Researcher: The target is bacterial arsenate reductase: MLVMLGIPNCDTVRKARQKLDKLGIEFKFRDLRKEELSEKEWKALIRQDKEGKLINTKSPNFRKSSYTKEDMESDKNKLDLLLEKPTLMKRPNLLLNDEIYCIGYDEEKYEKLAK

The starting minibinder is: NKILELKELIKIVQKEMNKSSAIFTIIEIELEKKVAELEKKGKEGEEYQRLKRLLERVKKIDRKIRAPFRQIRAFLKKKLDEEIKKALQ

A model of the two together, with the target as the first chain:
């Protein structure tokens, strides 16, 4: 089961959805603002974030927050941030069977799903 | 030196934030162990529900305690940036 996490009016998310449609790949879209992730769901994503890509620390909203990049070295701090501001998750996040397949839009990884 | 003083205050705030949450971290670890044990026996019973609620309350308090420290740190970092900009003029 393929699930895309994001916000529908984000340019990158629109591009990603369009790509999956062109590939004929069926997926569910989960709007972060309408279908909020539980603490358990966030913890599951954070445990998989080995490369530290889950949180968009380059965004203006992160810079306006009370958090630092150094705070994001701690899973506890990542959880606190995402529970408070879930839209700071890098978008889109494509899950395959509840596991992170691709953070952000990656055309090559998306094309591999059609095979 | 205002820059050095602000850097030292930021370190103090970080240290105090870590100390303030230490008790809750210990409690959270013990409660998580107990909740996990009860989950293996099924997610039933008054004890399981009570411990889950307590764990969630403890986590909320821990987050609530750490938030003001982050806000104070952010304020001090803003002041530090202002002082650095003055020094570079």
């Amino acid at each position: 089961m393929l699930v895309m996490l994001g916000i529908p009016n984000c340019d990158t998310v629109r591009k990603a959805r369009q790509k999956l449609d062109k590939l004929g790949i069926e997926f569910k879209f989960r709007d972060l603002r309408k279908e909020e992730l539980s603490e358990k769901e966030w913890k599951a994503l954070i445990r998989q974030d080995k490369e530290g890509k889950l949180i968009n620390t380059k965004s203006p909203n992160f810079r306006k927050s009370s958090y630092t990049k150094e705070d994001m070295e701690s899973d506890k701090n990542k959880l606190d941030l995402l529970l408070e501001k879930p839209t700071l998750m890098k978008r889109p996040n494509l899950l395959l069977n509840d596991e992170i397949y691709c953070i952000g839009y990656d055309e090559e990884k998306y094309e591999k799903l059609a095979k | 030196n205002k820059i050095l003083e602000l850097k030292e205050l930021i370190k103090i705030v970080q240290k105090e934030m870590n100390k303030s949450s230490a008790i809750f971290t210990i409690i959270e670890i013990e409660l998580e162990k107990k909740v996990a044990e009860l989950e293996k026996k099924g997610k039933e019973g008054e004890e399981y529900q009570r411990l889950k609620r307590l764990l969630e309350r403890v986590k909320k308090i821990d987050r609530k305690i750490r938030a003001p420290f982050r806000q104070i740190r952010a304020f001090l970092k803003k002041k530090l940036d202002e002082e650095i900009k003055k020094a570079l003029q």

Modeller: All structures and outcomes here are computed predictions, untested by experiment.

Researcher: The first design makes R66M and R70M. Binder R66 forms a salt bridge with target D80 and lies against like-charged K76. Binder R70 pairs with target E84, and packs and hydrogen-bonds with S66 and Y67. What happens?

Modeller: Computed binding goes down sharply, and no reliable bound arrangement emerges. Methionine cannot form salt bridges, which may explain it, though neither change is isolated.

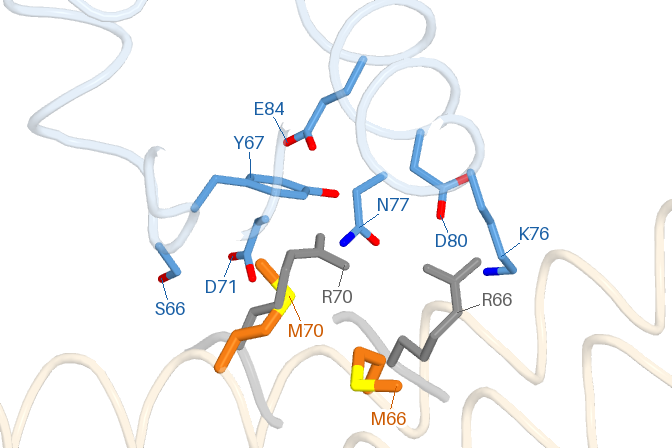
R66M and R70M near target S66, Y67, K76, D80 and E84, with old side chains gray, new ones orange and target residues blue. Only one of the repeated predictions is pictured each time, with dashes for its possible hydrogen bonds; the discussion ignores those that don't recur across predictions.

Researcher: What about R70M with E56Y? Binder E56 sits near another negative charge, target E39.

Modeller: This design is predicted to bind far worse, and its placement is uncertain. Any relief of repulsion apparently fails to offset losing the arginine.

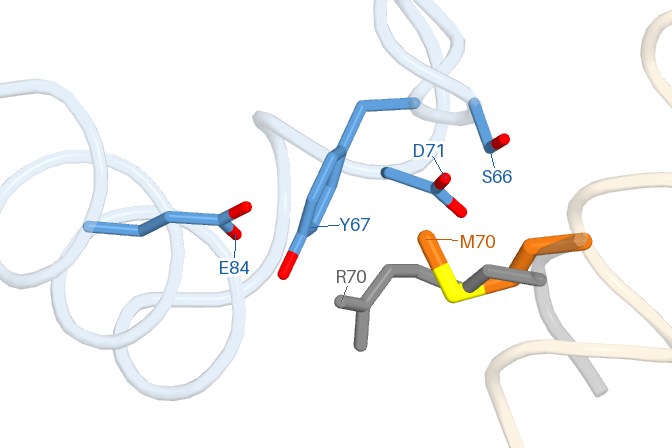
R70M beside target S66, Y67, D71 and E84.

Researcher: Next come R66Y, replacing the arginine at target K76 and D80, and K77S, replacing a lysine that grazes target T68.

Modeller: The design ties in silico, so the incumbent stays. Binder Y66 only brushes target K76, and binder S77 has no lasting contact. Hydrogen bonds from binder T25 to target K76 and binder R70 to target S66 disappear, as does binder E56's repulsion with target E39. The contacts don't readily explain the tie.

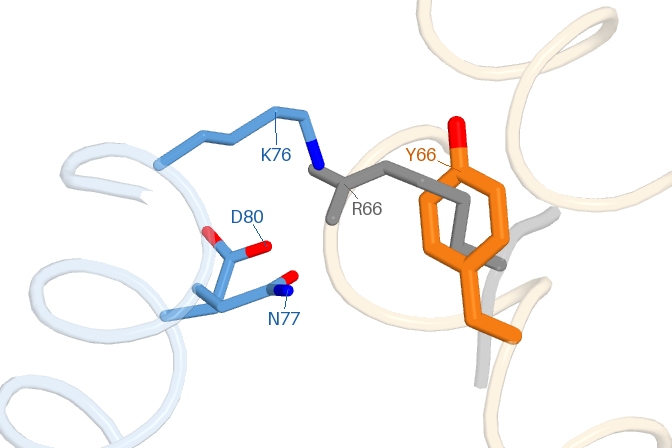
R66Y with target K76, N77 and D80.

Researcher: And Q71N with R73K? Binder Q71 skims target S66, while binder R73 hydrogen-bonds to that serine's backbone and pairs with target D71.

Modeller: It underperforms badly in silico, with no dependable docking. Lysine keeps the charge, but may lack the reach and branched hydrogen-bonding group to hold both partners. Q71N could also contribute.

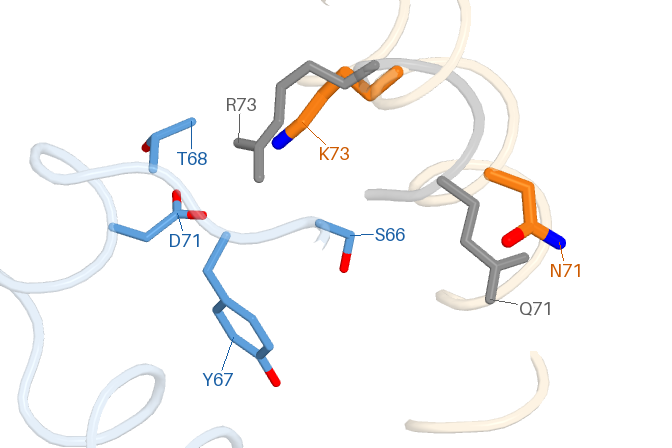
Q71N and R73K overlaid on the incumbent's pose, near target S66 and D71.

Researcher: Binder R63 rests against target D80. How does R63K fare?

Modeller: It is predicted to bind worse. The lysine still meets target D80, but binder R66 loses its salt bridge there and its packing against target K76. Arginine at 63 may help position its neighbour.

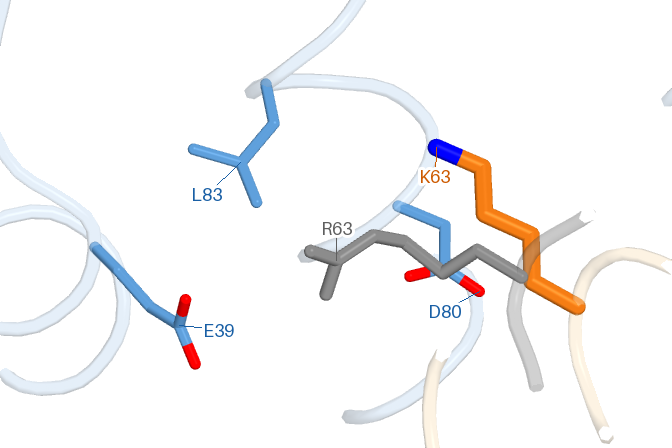
R63K among target E39, D80 and L83.

Researcher: K59E reverses a charge on the binder's second helix. The lysine pairs with target E39 but sits near positive K43.

Modeller: Computed binding goes up, and this becomes the incumbent. Binder E59 bridges to target K43, while lying near negative E39. Binder E56's repulsion with target E39 disappears, and binder R70 trades its contacts with target S66 for a salt bridge to D80. The gain may come from this wider rearrangement of charge pairs.

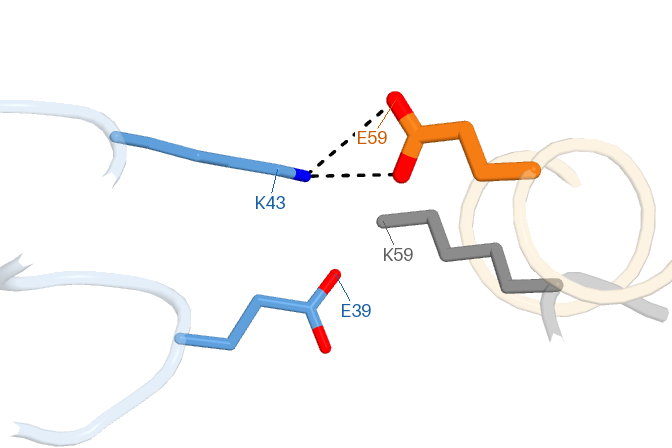
K59E facing target E39 and K43.

Researcher: Then E59R replaces the glutamate paired with target K43. What follows?

Modeller: The design is inferior by the score, so E59 stays. Arginine pairs with target E39 and faces K43, while binder R70 leaves target D80 and regains S66. That echoes the lysine pattern, suggesting a positive charge suits this position less well.

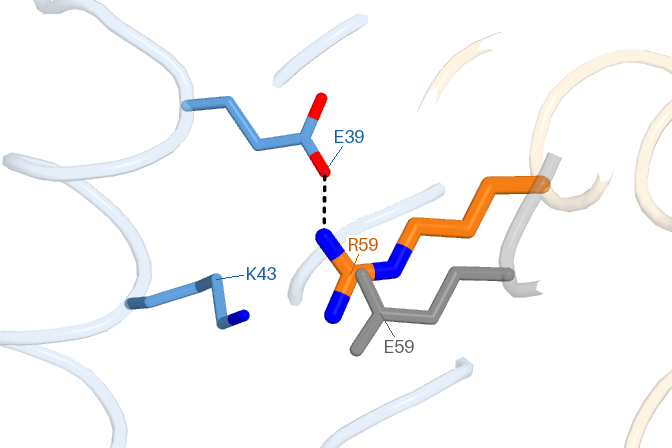
E59R facing target E39 and K43.

Researcher: Suppose E28D joins R73K. Binder E28, on the first helix, pairs with target K76, and binder R73 holds target D71 and the S66 backbone.

Modeller: Computed binding drops steeply, leaving no trustworthy pose. Both changes keep the charge but shorten the side chain, so reach may matter. R73K has now appeared in two large losses, though never alone.

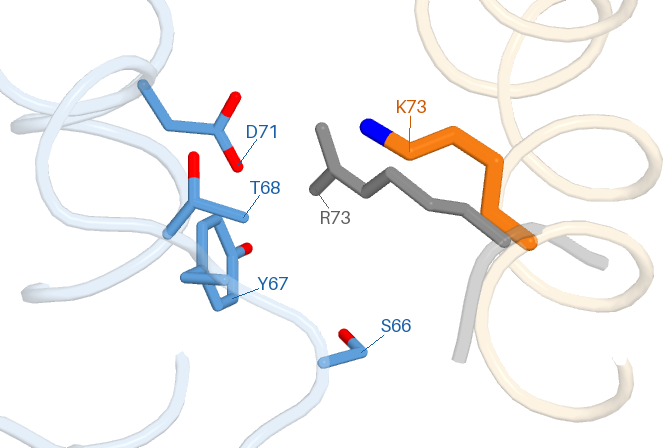
R73K overlaid on the incumbent's pose, near target S66 and D71.

Researcher: What about I26P in the binder's first helix and P68V in its second? Neither original residue keeps contact with the target.

Modeller: The pair outperforms the incumbent in silico and is carried forward with K59E. Neither new residue steadily touches the target, so contacts offer no explanation. Removing a proline might steady the second helix, but the first gains one, and the effects cannot be separated.

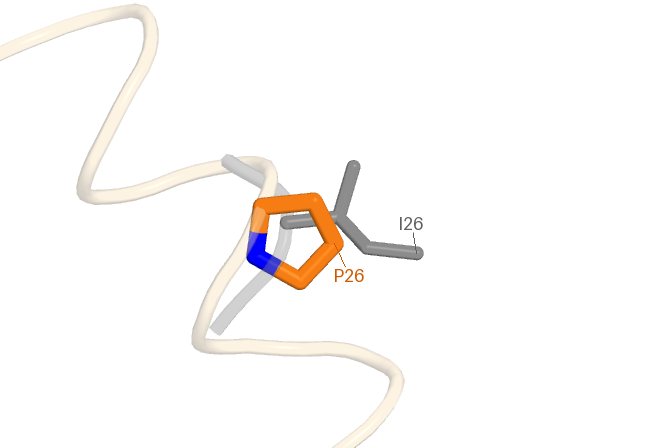
I26P, with no target residue near enough to draw.

Researcher: Binder R70 now packs and hydrogen-bonds with target Y67 and pairs with D80. What does R70N do?

Modeller: It is predicted to bind much worse. Asparagine only grazes target Y67 and N77, and binder R73 loses its hydrogen bond to the target's S66 backbone. A short, neutral side chain probably cannot span this site.

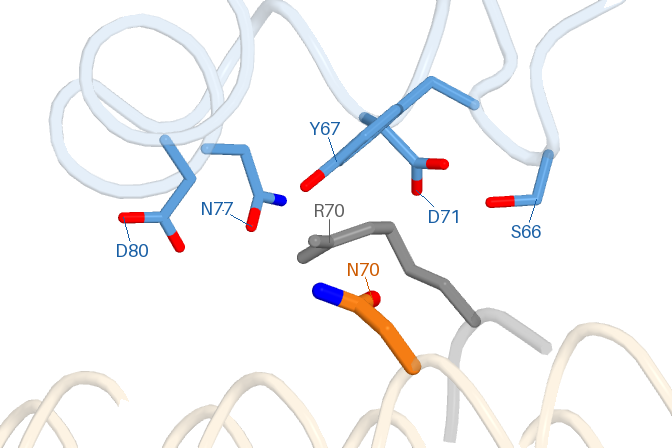
R70N near target S66, Y67, N77 and D80.

Researcher: Next are S21G and R66Q. Binder S21 lightly touches target K76, while binder R66 lies against that lysine and bridges to target D80.

Modeller: By the score, this is far inferior. Neither new residue holds a contact, and binder R70 also loses its bridge to target D80. Losing both charge pairs is a plausible cause, though glycine may also loosen the first helix.

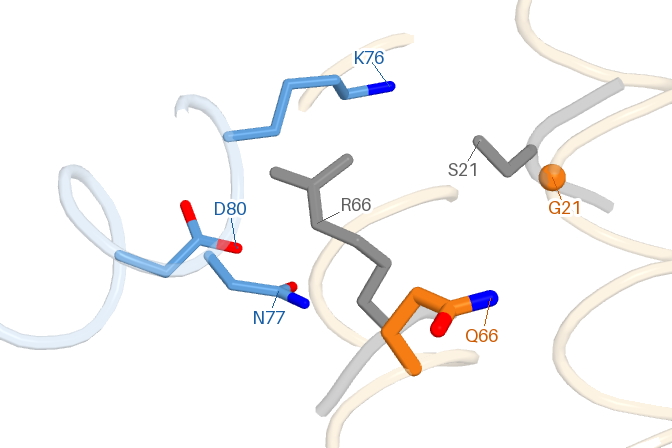
S21G and R66Q with target K76, N77 and D80.

Researcher: And R70P, replacing the arginine on target Y67 and D80?

Modeller: Computed binding goes down. Proline nestles against target S66 and Y67, and binder S21's backbone hydrogen-bonds to target K76. Binder R63 gains packing on target L83 but loses a salt bridge to D80. The added contacts seemingly cannot repay the missing charge pairs, and proline may strain the helix.

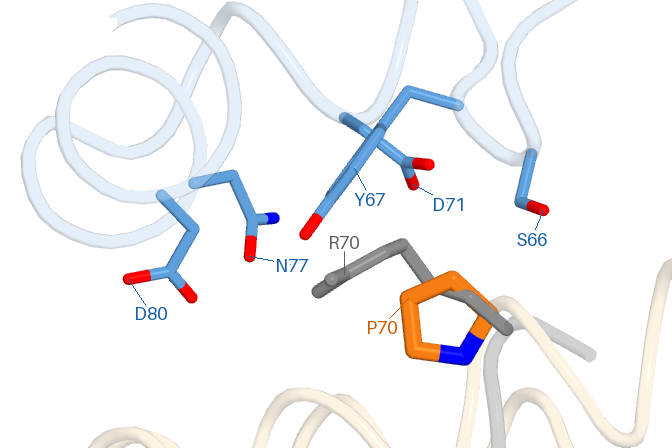
R70P near target S66, Y67 and D80.

Researcher: How about R70I, at that same arginine?

Modeller: It underperforms the incumbent in silico. Isoleucine sits against target S66 and Y67, without the hydrogen bond or salt bridge. Retained packing may be why isoleucine and proline cost less than asparagine, although the earlier pairs containing R70M show that a nonpolar residue is no guarantee.

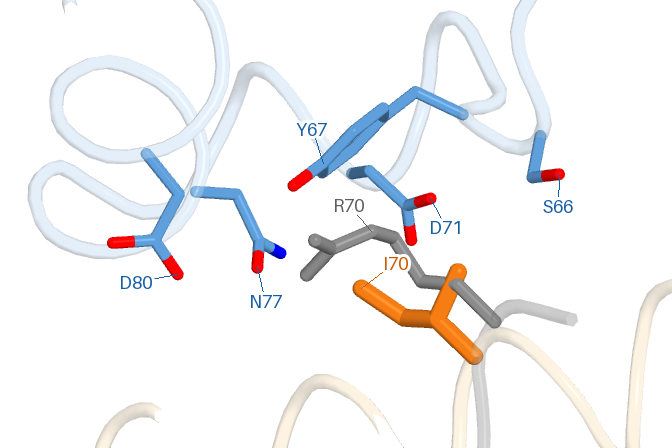
R70I near target S66, Y67 and D80.

Researcher: Now E59Q and R66Q together. Binder E59 pairs with target K43 near E39, and binder R66 meets target K76 and D80.

Modeller: This design is predicted to bind worse. Binder Q59 just brushes target E39, binder Q66 has no stable partner, and binder R70 again loses target D80. Both designs containing R66Q lose that bridge, hinting that the two arginines work together.

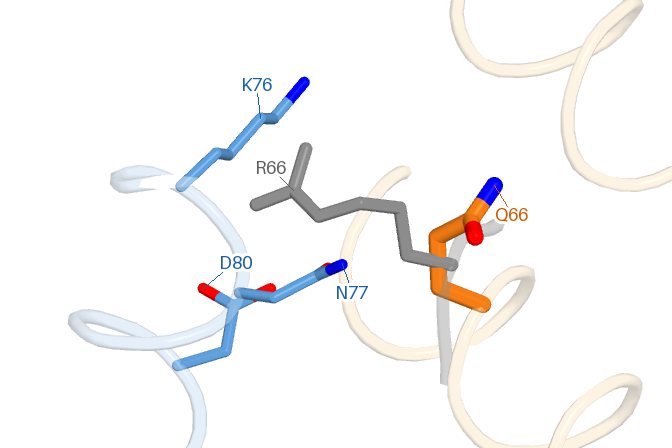
R66Q with target K76, N77 and D80.

Researcher: What of F24V with R70E? Binder F24 skims target K76, and binder R70 holds target Y67 and D80.

Modeller: Computed binding falls a long way, and the binder finds no convincing placement. Glutamate is probably repelled by target D71 and D80, though F24V's share is unknown.

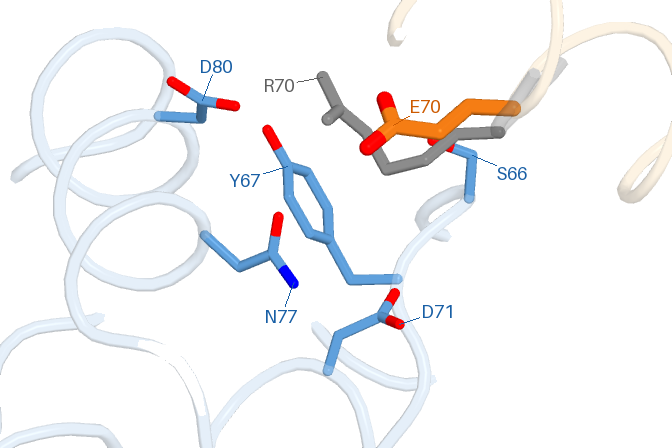
R70E overlaid on the incumbent's pose, near target Y67, D71 and D80.

Researcher: And R66E with K77Q? The arginine contacts target K76 and D80, and the lysine just reaches target T68.

Modeller: It underperforms heavily in silico. Binder E66 sits near negative target D80, and binder Q77 makes no lasting contact. Binder R70 gains a hydrogen bond to target S66 but loses D80, while binder T25 loses its bond to target K76. Repulsion at target D80 likely contributes.

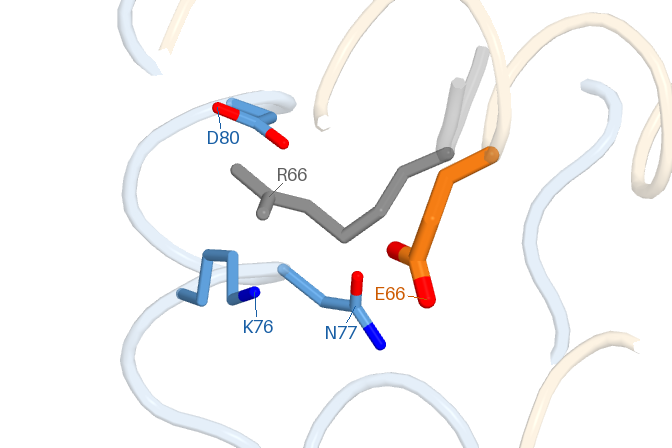
R66E with target K76, N77 and D80.

Researcher: Which design is best overall?

Modeller: The one carrying I26P, K59E and P68V, which has a confidently modelled interface and is predicted to bind far better than the start: NKILELKELIKIVQKEMNKSSAIFTPIEIELEKKVAELEKKGKEGEEYQRLKRLLERVEKIDRKIRAVFRQIRAFLKKKLDEEIKKALQ

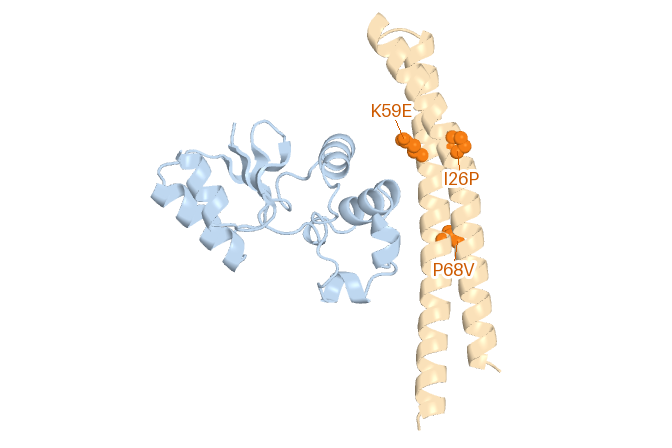
The whole final complex, with the target pale blue, the binder pale orange, and the side chains changed by I26P, K59E and P68V as orange spheres.

Researcher: So what does this target want from a binder?

Modeller: The predictions favor a largely charged interface, led by arginines on the binder's second helix. R63, R66 and R70 converge on target D80, with R63 also bridging to target E39 and R70 packing and hydrogen-bonding with target Y67. Binder R73 holds target D71 and the S66 backbone, and the binder's small A74 rests against that serine. Binder T25, E28 and D62 give target K76 polar and acidic partners. At binder position 59, glutamate facing target K43 is favored over lysine or arginine. Away from the interface, I26P and P68V are favored as a pair.

The predictions argue against replacing binder R70, or swapping R63 even for lysine. Less certainly, since these came in pairs, they disfavor R73K, acids at binder positions 66 and 70, and methionine or glutamine at 66. Tyrosine at 66, alongside K77S, is tolerated without gain.